The nanobody covered a largely helical surface of a bacterial nucleoid-associated protein of the YbaB/EbfC family, where hydrophobic side chains lay among glutamines and charged residues. The structures and binding effects described here all came from calculation, not experiment.

Target (possibly one domain of the protein): MIFDSLKQRGVQLGELKKMRDEALRIQRELAAEKIEIEEDDIKIVVSGDQKVQSLEIQGEAQSRLIEVLNKALKRSQEVAARKVQQMSGGLSGLLGK

Starting nanobody: QVQLQESGGGLVQAGGSLRLSCAASGGTSGIAVMAWFRQAPGKAREFAAGIGWSSGTTDYEDSVKGRFTISRDNAKNTMYLQMNSLKPEDTAVYYCAALKPVSALLVALDGYDIYWGKGTQVTVSS

Predicted structure:
Amino acid sequence: MIFDSLKQRGVQLGELKKMRDEALRIQRELAAEKIEIEEDDIKIVVSGDQKVQSLEIQGEAQSRLIEVLNKALKRSQEVAARKVQQMSGGLSGLLGK
Amino acid sequence: QVQLQESGGGLVQAGGSLRLSCAASGGTSGIAVMAWFRQAPGKAREFAAGIGWSSGTTDYEDSVKGRFTISRDNAKNTMYLQMNSLKPEDTAVYYCAALKPVSALLVALDGYDIYWGKGTQVTVSS
């Protein structure tokens, strides 16, 4: 549980910083991955962090659709995160990993 | 950005009670943990009490167990700290903290941004 790390004086904020930095490094690596799918007249590029980067239909960019799709994907990701958080996942390895 | 506003601090005699509130606003979706930290004069900021925002699981620093109760109202995005049987040693600036995963996709990695309130002074006189 994250609370064990928070209760240990003098170290807890430093360990949280390390975990944050590692997660940000992985986030950057995912954002750099590009996945391109083209079927018929639809071409889409999505980054590894599940953001639509471009979307074309018949060669025409679909900026409004991209905005709405990314809002929906972000909300979907947040729902999944809440479910993971409810499973009591935490910082159990912060101490002694 | 998550914005946190504490209230409820003040001056109280030993043995008394105070109730702190922390209202969260702006970008509050995805907060994993809310917590109270406190900083006594000349000391480091230290954990006092925390609550898992989705689970409701609570935990407390040993020196406050049985005297402090943390609670939440998720509909209002507000956390409370009921502080009973206050001692002069509880004198500190109390900070609300929100821990939000740096990415909803990576919540299992336990990487958090920490957002701090401005703090509220609690002074317990003997």
């Amino acid at each position: 549980m994250i609370f064990d790390s928070l209760k240990q004086r003098g170290v807890q904020l430093g360990e949280l910083k390390k975990m944050r930095d590692e997660a940000l490094r992985i986030q950057r690596e995912l954002a750099a991955e590009k996945i391109e799918i083209e079927e018929d007249d639809i071409k889409i590029v999505v980054s590894g962090d599940q953001k639509v980067q471009s979307l074309e239909i018949q060669g025409e960019a679909q900026s409004r659709l991209i905005e709405v799709l990314n809002k929906a994907l972000k909300r979907s990701q947040e729902v999944a995160a809440r479910k993971v958080q409810q499973m009591s996942g935490g910082l159990s390895g912060l101490l002694g990993k | 950005q998550v914005q946190l506003q504490e209230s409820g601090g003040g001056l109280v005699q030993a043995g008394g009670s105070l109730r702190l509130s922390c209202a969260a606003s702006g970008g509050t979706s995805g907060i994993a943990v809310m917590a109270w930290f406190r900083q006594a004069p000349g000391k480091a900021r230290e954990f006092a009490a925390g609550i898992g925002w989705s689970s409701g699981t609570t935990d407390y620093e040993d020196s406050v167990k049985g005297r402090f109760t943390i609670s939440r109202d998720n509909a209002k995005n507000t956390m409370y700290l009921q502080m009973n049987s206050l001692k002069p040693e509880d004198t500190a600036v109390y900070y609300c903290a929100a821990l939000k995963p740096v990415s909803a996709l990576l919540v299992a990695l336990d990487g958090y941004d920490i957002y701090w309130g401005k703090g509220t002074q609690v002074t317990v006189s003997s």

Numbering is sequential along each chain and follows no antibody scheme. The binder's CDR3 initially lay against the target's helices around Arg20, Gln27 and Ala81, while CDR2 and the framework met its N-terminal stretch. Each variant made changes to the working design, the best binder so far, and was compared with it.

## Variant 1: Asp113Trp

Asp113Trp, in CDR3, was predicted to stabilize the complex. The aspartate had formed a salt bridge with the target's Arg20. Tryptophan gave that up but still lay against Arg20 and also reached Leu24, so broader nonpolar contact may have outweighed the lost charge pair. Trp113 entered the working design.

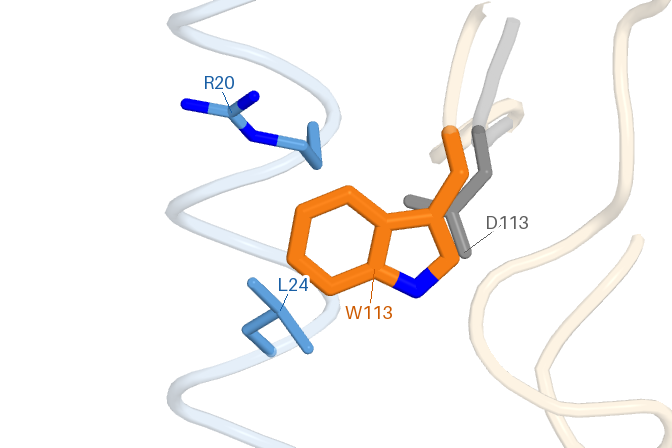
Asp113Trp beside Arg20 and Leu24, with the old side chain gray, the new one orange and target residues blue. Here and below, any dashes link polar atoms that lie close in one sampled model; the text follows the consensus of the predictions, so the two can differ.

## Variant 2: Thr57Asp

Thr57Asp, in CDR2, left predicted binding about unchanged. Threonine had grazed the target's Phe3, and aspartate only brushed Leu91. Elsewhere, the binder's Asp59 lost its salt bridge to the target's Lys7, while contacts formed with the target's Leu94 and Leu95, perhaps balancing the loss. Thr57 stayed.

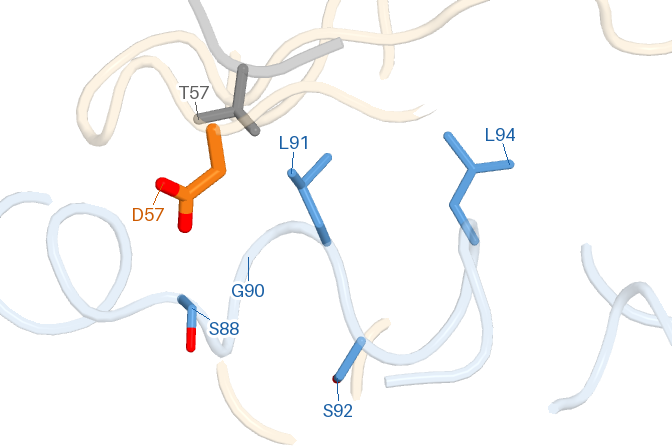
Thr57Asp near the target's Gly90, Leu91 and Leu94.

## Variant 3: Ser103Tyr, Leu105Ile and Ile114Tyr

The CDR3 changes Ser103Tyr, Leu105Ile and Ile114Tyr together ranked far worse and were dropped. Ser103 had hydrogen-bonded to the target's Gln27, Leu105 had rested on Asp49, Gln50 and Gln77, and Ile114 on Leu16. Bulky tyrosines may have crowded these sites, but no reliable pose emerged, and no single change could be blamed.

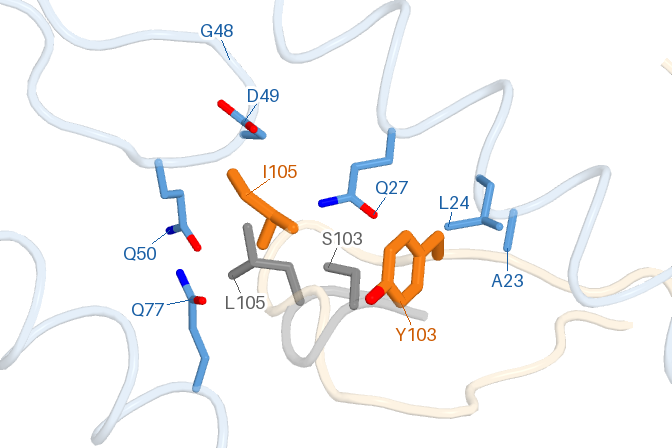
Leu105Ile and Ser103Tyr near the target's Gln27, Asp49, Gln50 and Gln77.

## Variant 4: Leu106Ala

The calculation strongly disfavored Leu106Ala in CDR3. Leucine had nestled against the target's Ile26, Gln27 and Leu30, and with alanine the binder could not be placed with confidence. A methyl group probably could not cover this mostly hydrophobic patch, which suggested that Leu106 was an anchor. It was retained.

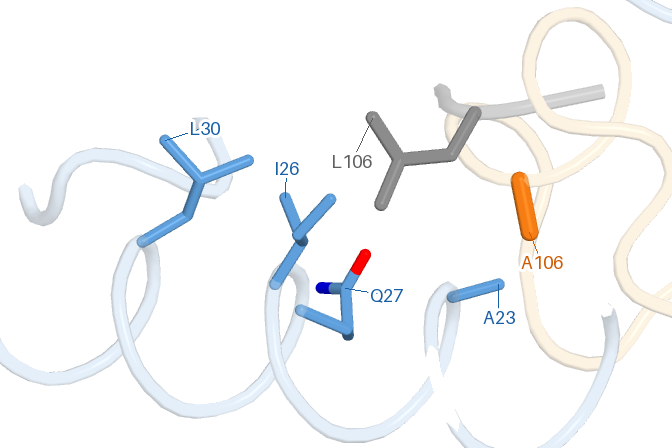
Leu106Ala beside the target's Ile26, Gln27 and Leu30.

## Variant 5: Leu105Trp and Val107Pro

Leu105Trp with Val107Pro, both in CDR3, came out far behind in the prediction. Leu105 had lain against the target's Asp49, Gln50 and Gln77, and Val107 against Ala81 and Val84. The variant had no dependable pose; either the indole's bulk or proline's restricted backbone could have distorted the loop. Neither was kept.

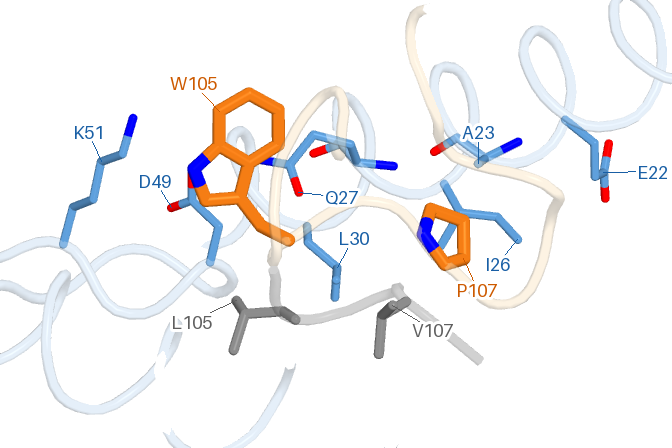
Leu105Trp and Val107Pro laid onto the earlier design's pose, near the target's Ile26, Gln27, Leu30 and Asp49.

## Variant 6: Ala108Ser, Asp110Gly and Trp113Asp

With Ala108Ser, Asp110Gly and Trp113Asp in CDR3, predicted binding was greatly reduced, and the set was discarded. Position 108 made no steady contact either way. Glycine kept little of Asp110's contact with the target's Met19, and Asp113 regained the Arg20 salt bridge but lost Leu24. The binder's Leu109 also left the target's Ala23, so a loosened loop was one possible cause.

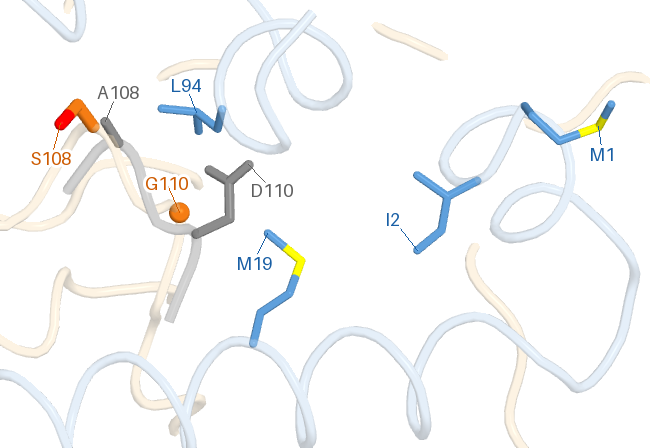
Asp110Gly and Ala108Ser near the target's Ile2, Met19 and Leu94.

## Variant 7: Asp59Val and Asp110Glu

Asp59Val in CDR2 and Asp110Glu in CDR3 improved predicted binding. Asp59 had touched the target's Phe3 and paired with Lys7, but sat near the like-charged Asp4. Valine instead settled against Leu91 and Leu95, a natural match for a nonpolar side chain.

Asp110 had rested on the target's Met19, whereas the longer glutamate lay against Gly90 and hydrogen-bonded to Ser92, including its backbone. Both changes thus engaged the target's C-terminal stretch. Their contributions could not be separated, and both joined the working design.

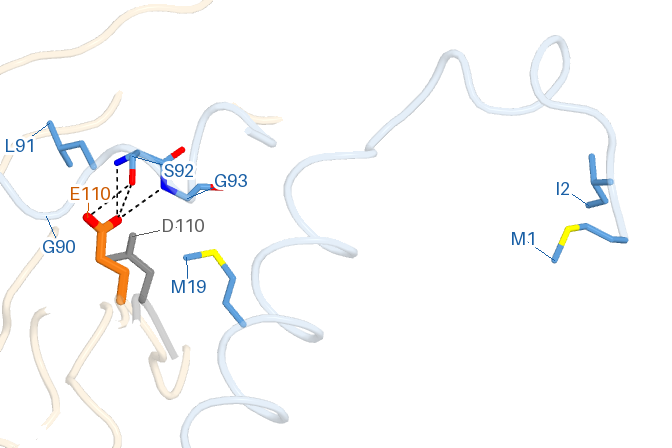
Asp110Glu near the target's Met19, Gly90, Leu91 and Ser92.

## Variant 8: Thr57Ser and Ala104Thr

Thr57Ser in CDR2 with Ala104Thr in CDR3 ranked far worse, and the pair was set aside. Thr57 had by now been resting on the target's Leu91, and Ala104 on Gln77 and Glu78. One change removed a methyl group and the other added a branch, but the pose was too uncertain to show what either did.

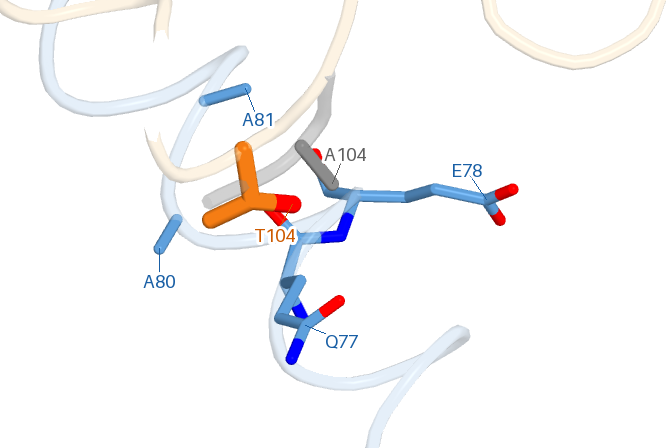
Ala104Thr beside the target's Gln77, Glu78 and Ala81.

## Variant 9: Gly52Ser, Glu110Leu and Tyr112Leu

Gly52Ser in CDR2, with Glu110Leu and Tyr112Leu in CDR3, was predicted to destabilize the complex severely. Gly52 had skimmed the target's Gly89 and Leu91, Glu110 had hydrogen-bonded to Ser92, and Tyr112 to the Gly90 backbone. Leucine side chains cannot make such bonds, a plausible reason why no convincing pose remained. None of the changes was adopted.

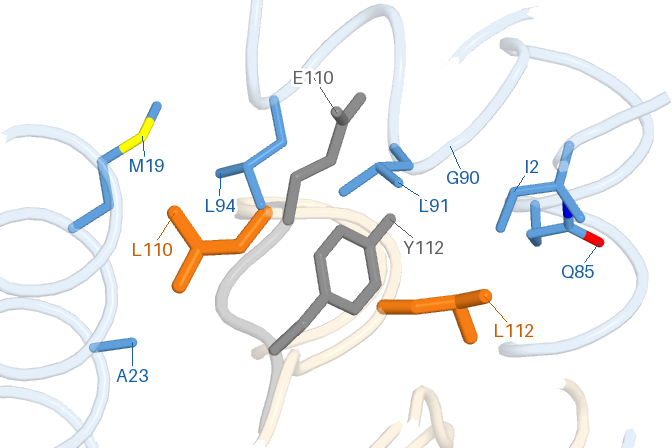
Glu110Leu and Tyr112Leu near the target's Met19, Gly90 and Leu91.

## Variant 10: Ala104Asn

Ala104Asn in CDR3 fell far behind in the prediction and was rejected. Alanine had fitted against the target's Gln77 and Glu78, while asparagine gave no trustworthy pose. Its amide may have suited that spot poorly, despite the polar neighbors, but no modelled contact confirmed this.

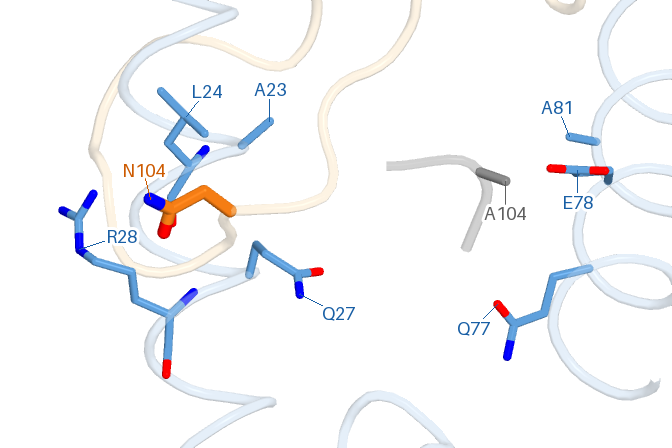
Ala104Asn laid onto the earlier design's pose, with the target's Gln27, Gln77, Glu78 and Ala81.

## Variant 11: Ser55Ala

Ser55Ala in CDR2 ranked about level with the working design. Both side chains rested on the target's Gln86, suggesting that the hydroxyl added little. Serine stayed.

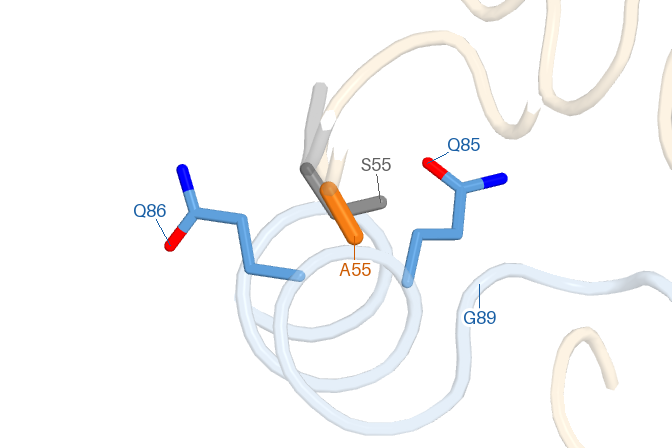
Ser55Ala beside the target's Gln85, Gln86 and Gly89.

## Variant 12: Gly52Tyr and Ile114Leu

Gly52Tyr in CDR2 plus Ile114Leu in CDR3 was disfavored by the calculation. Where glycine had skimmed the target's Gly89 and Leu91, tyrosine reached Leu95. Position 114 left the target's Leu16 and only grazed Leu13. The binder shifted, perhaps to accommodate the ring, gaining a hydrogen bond to the target's Glu78 but losing contacts with Leu13, Gln86 and Gly90. Neither change was kept.

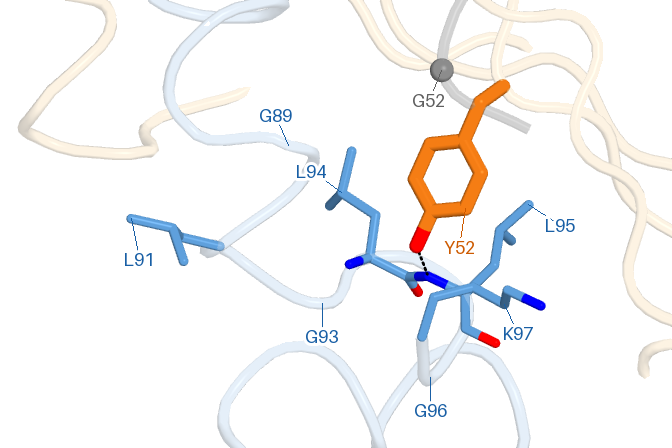
Gly52Tyr near the target's Gly89, Leu91 and Leu95.

## Variant 13: Thr57Ser, Ala104Thr and Trp113Asp

Thr57Ser in CDR2, with Ala104Thr and Trp113Asp in CDR3, came out ahead in the prediction. Serine loosened the contact with the target's Leu91, and Thr104 kept alanine's place against Gln77 and Glu78. Asp113 traded packing on the target's Arg20 and Leu24 for the Arg20 salt bridge, and the binder's Ser103 drew closer to the target's Gln27. All three changes entered the working design.

Only position 113 distinguished this from variant 8, so aspartate was strongly favored here, although tryptophan had ranked better in variant 1. The preference apparently depended on the rest of the binder, in a way the contacts did not explain.

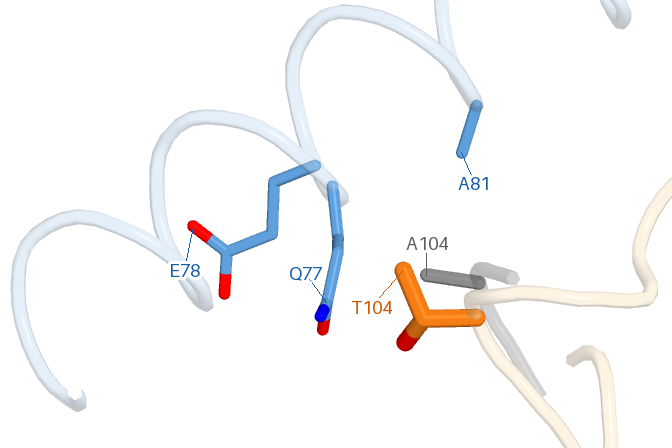
Ala104Thr against the target's Gln77, Glu78 and Ala81.

## Variant 14: Val59Asp and Glu110Leu

Predicted binding dropped sharply with Val59Asp in CDR2 and Glu110Leu in CDR3. Val59 had been lodged against the target's Leu91, Leu94 and Leu95, and Glu110 had hydrogen-bonded to Ser92. No reliable pose was found. A charge facing leucines and the loss of a hydrogen-bond acceptor could each have contributed, and both changes were discarded.

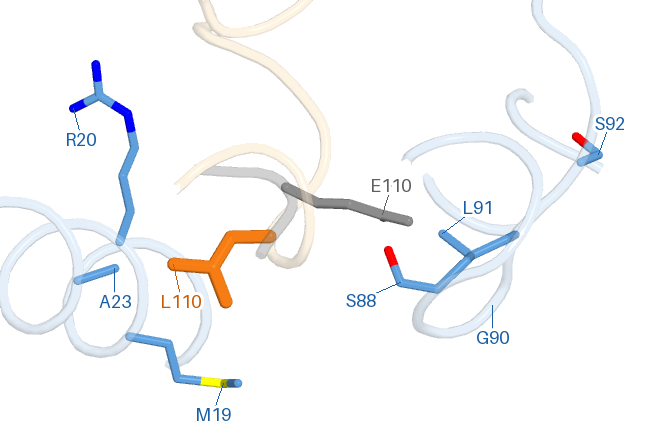
Glu110Leu near the target's Gly90, Leu91 and Ser92.

## Variant 15: Ala32Val

Ala32Val in CDR1 ranked far worse and was not kept. Alanine had only brushed the target's Gln85 and Gly89, whereas valine pressed against Gln85. New contacts formed elsewhere, but the binder's Val33, Phe47 and Ser54 lost the target's Gly90, Gln12 and Gln85, respectively. The extra bulk probably unsettled the surrounding fit.

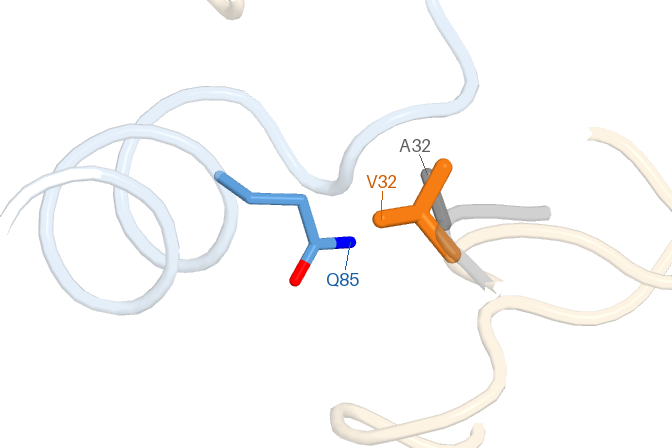
Ala32Val beside the target's Gln85.

## Variant 16: Ala32Leu

Ala32Leu was heavily disfavored by the calculation. Leucine turned alanine's light touch into packing on the target's Gln85 and added a backbone hydrogen bond to it, yet the same neighboring contacts disappeared as with valine. The position seemed to need a small residue more than a closer contact, and alanine stayed.

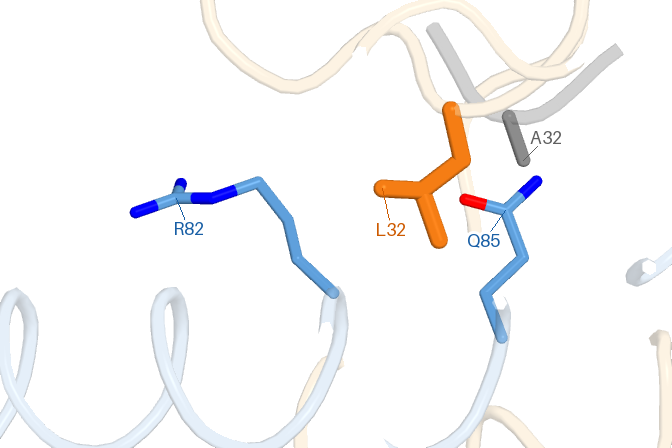
Ala32Leu near the target's Arg82 and Gln85.

## Variant 17: Gly111Leu

Gly111Leu in CDR3 was predicted to destabilize the complex greatly. Glycine had passed lightly over the target's Met19, Arg20 and Ala23, and leucine left the pose unresolved. There may have been no room for it, or the loop may have needed glycine's backbone freedom. Gly111 remained.

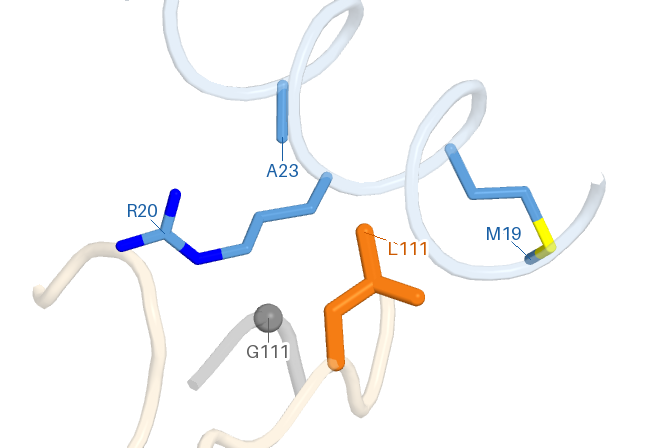
Gly111Leu beside the target's Met19, Arg20 and Ala23.

## Variant 18: Leu109Ser

Leu109Ser in CDR3 greatly reduced predicted binding and was dropped. Leucine had covered the target's Ala23, which serine scarcely reached. Contacts also rearranged farther away, with the binder's Phe47 leaving the target's Gln12 and Leu94. A small polar residue was probably unable to hold this hydrophobic spot.

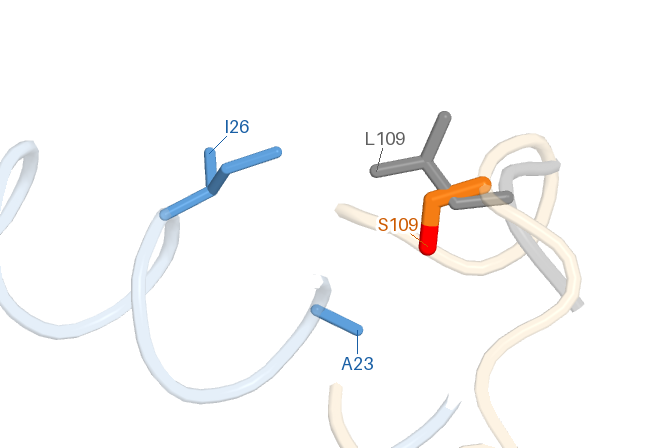
Leu109Ser beside the target's Ala23 and Ile26.

## The resulting design

The best design overall was variant 13, which ranked far better than the start and had a confidently predicted interface. It carried Thr57Ser, Asp59Val, Ala104Thr and Asp110Glu, with position 113 back at aspartate.

Final nanobody: QVQLQESGGGLVQAGGSLRLSCAASGGTSGIAVMAWFRQAPGKAREFAAGIGWSSGSTVYEDSVKGRFTISRDNAKNTMYLQMNSLKPEDTAVYYCAALKPVSTLLVALEGYDIYWGKGTQVTVSS

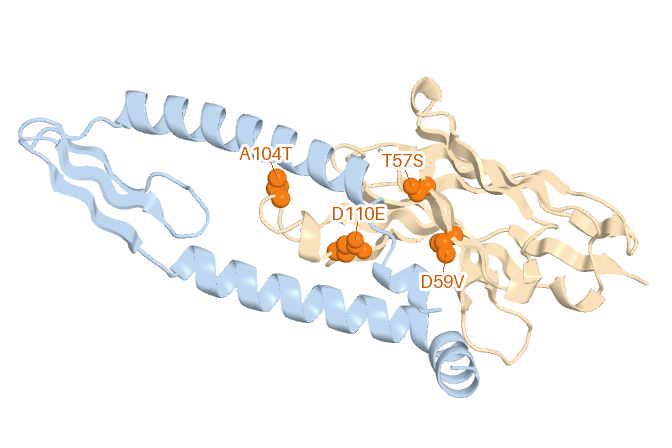
The final complex, with the target pale blue, the binder pale orange and side chains that differ from the start as orange spheres.

## What this target asks of a binder

The predictions favored a hydrophobic CDR3 along the target's helices. The clearest evidence was for Leu106 against the target's Ile26 and Leu30, and Leu109 over its Ala23, where shrinking either leucine was costly. The binder's Val102, Leu105 and Val107 extended this surface, while its Ile114 covered the target's Leu16 and framework residues Phe37 and Trp116 covered Leu13, although none was tested alone.

At the target's C-terminal stretch, the favored combination was a nonpolar Val59 facing the leucines, with Glu110 and Tyr112 hydrogen-bonding to the target's Ser92 and Gly90. Binder position 113, facing the target's Arg20, could take aspartate or tryptophan depending on the other changes, and positions 55 and 57 tolerated the small substitutions seen in the better or level variants.

The calculations argued against enlarging the binder's Ala32 or Gly111 and against asparagine at 104, where alanine or, alongside Asp113, threonine fitted. Larger residues at 52 and leucine at 110 also fared poorly in the predictions, though only ever in combination with other changes.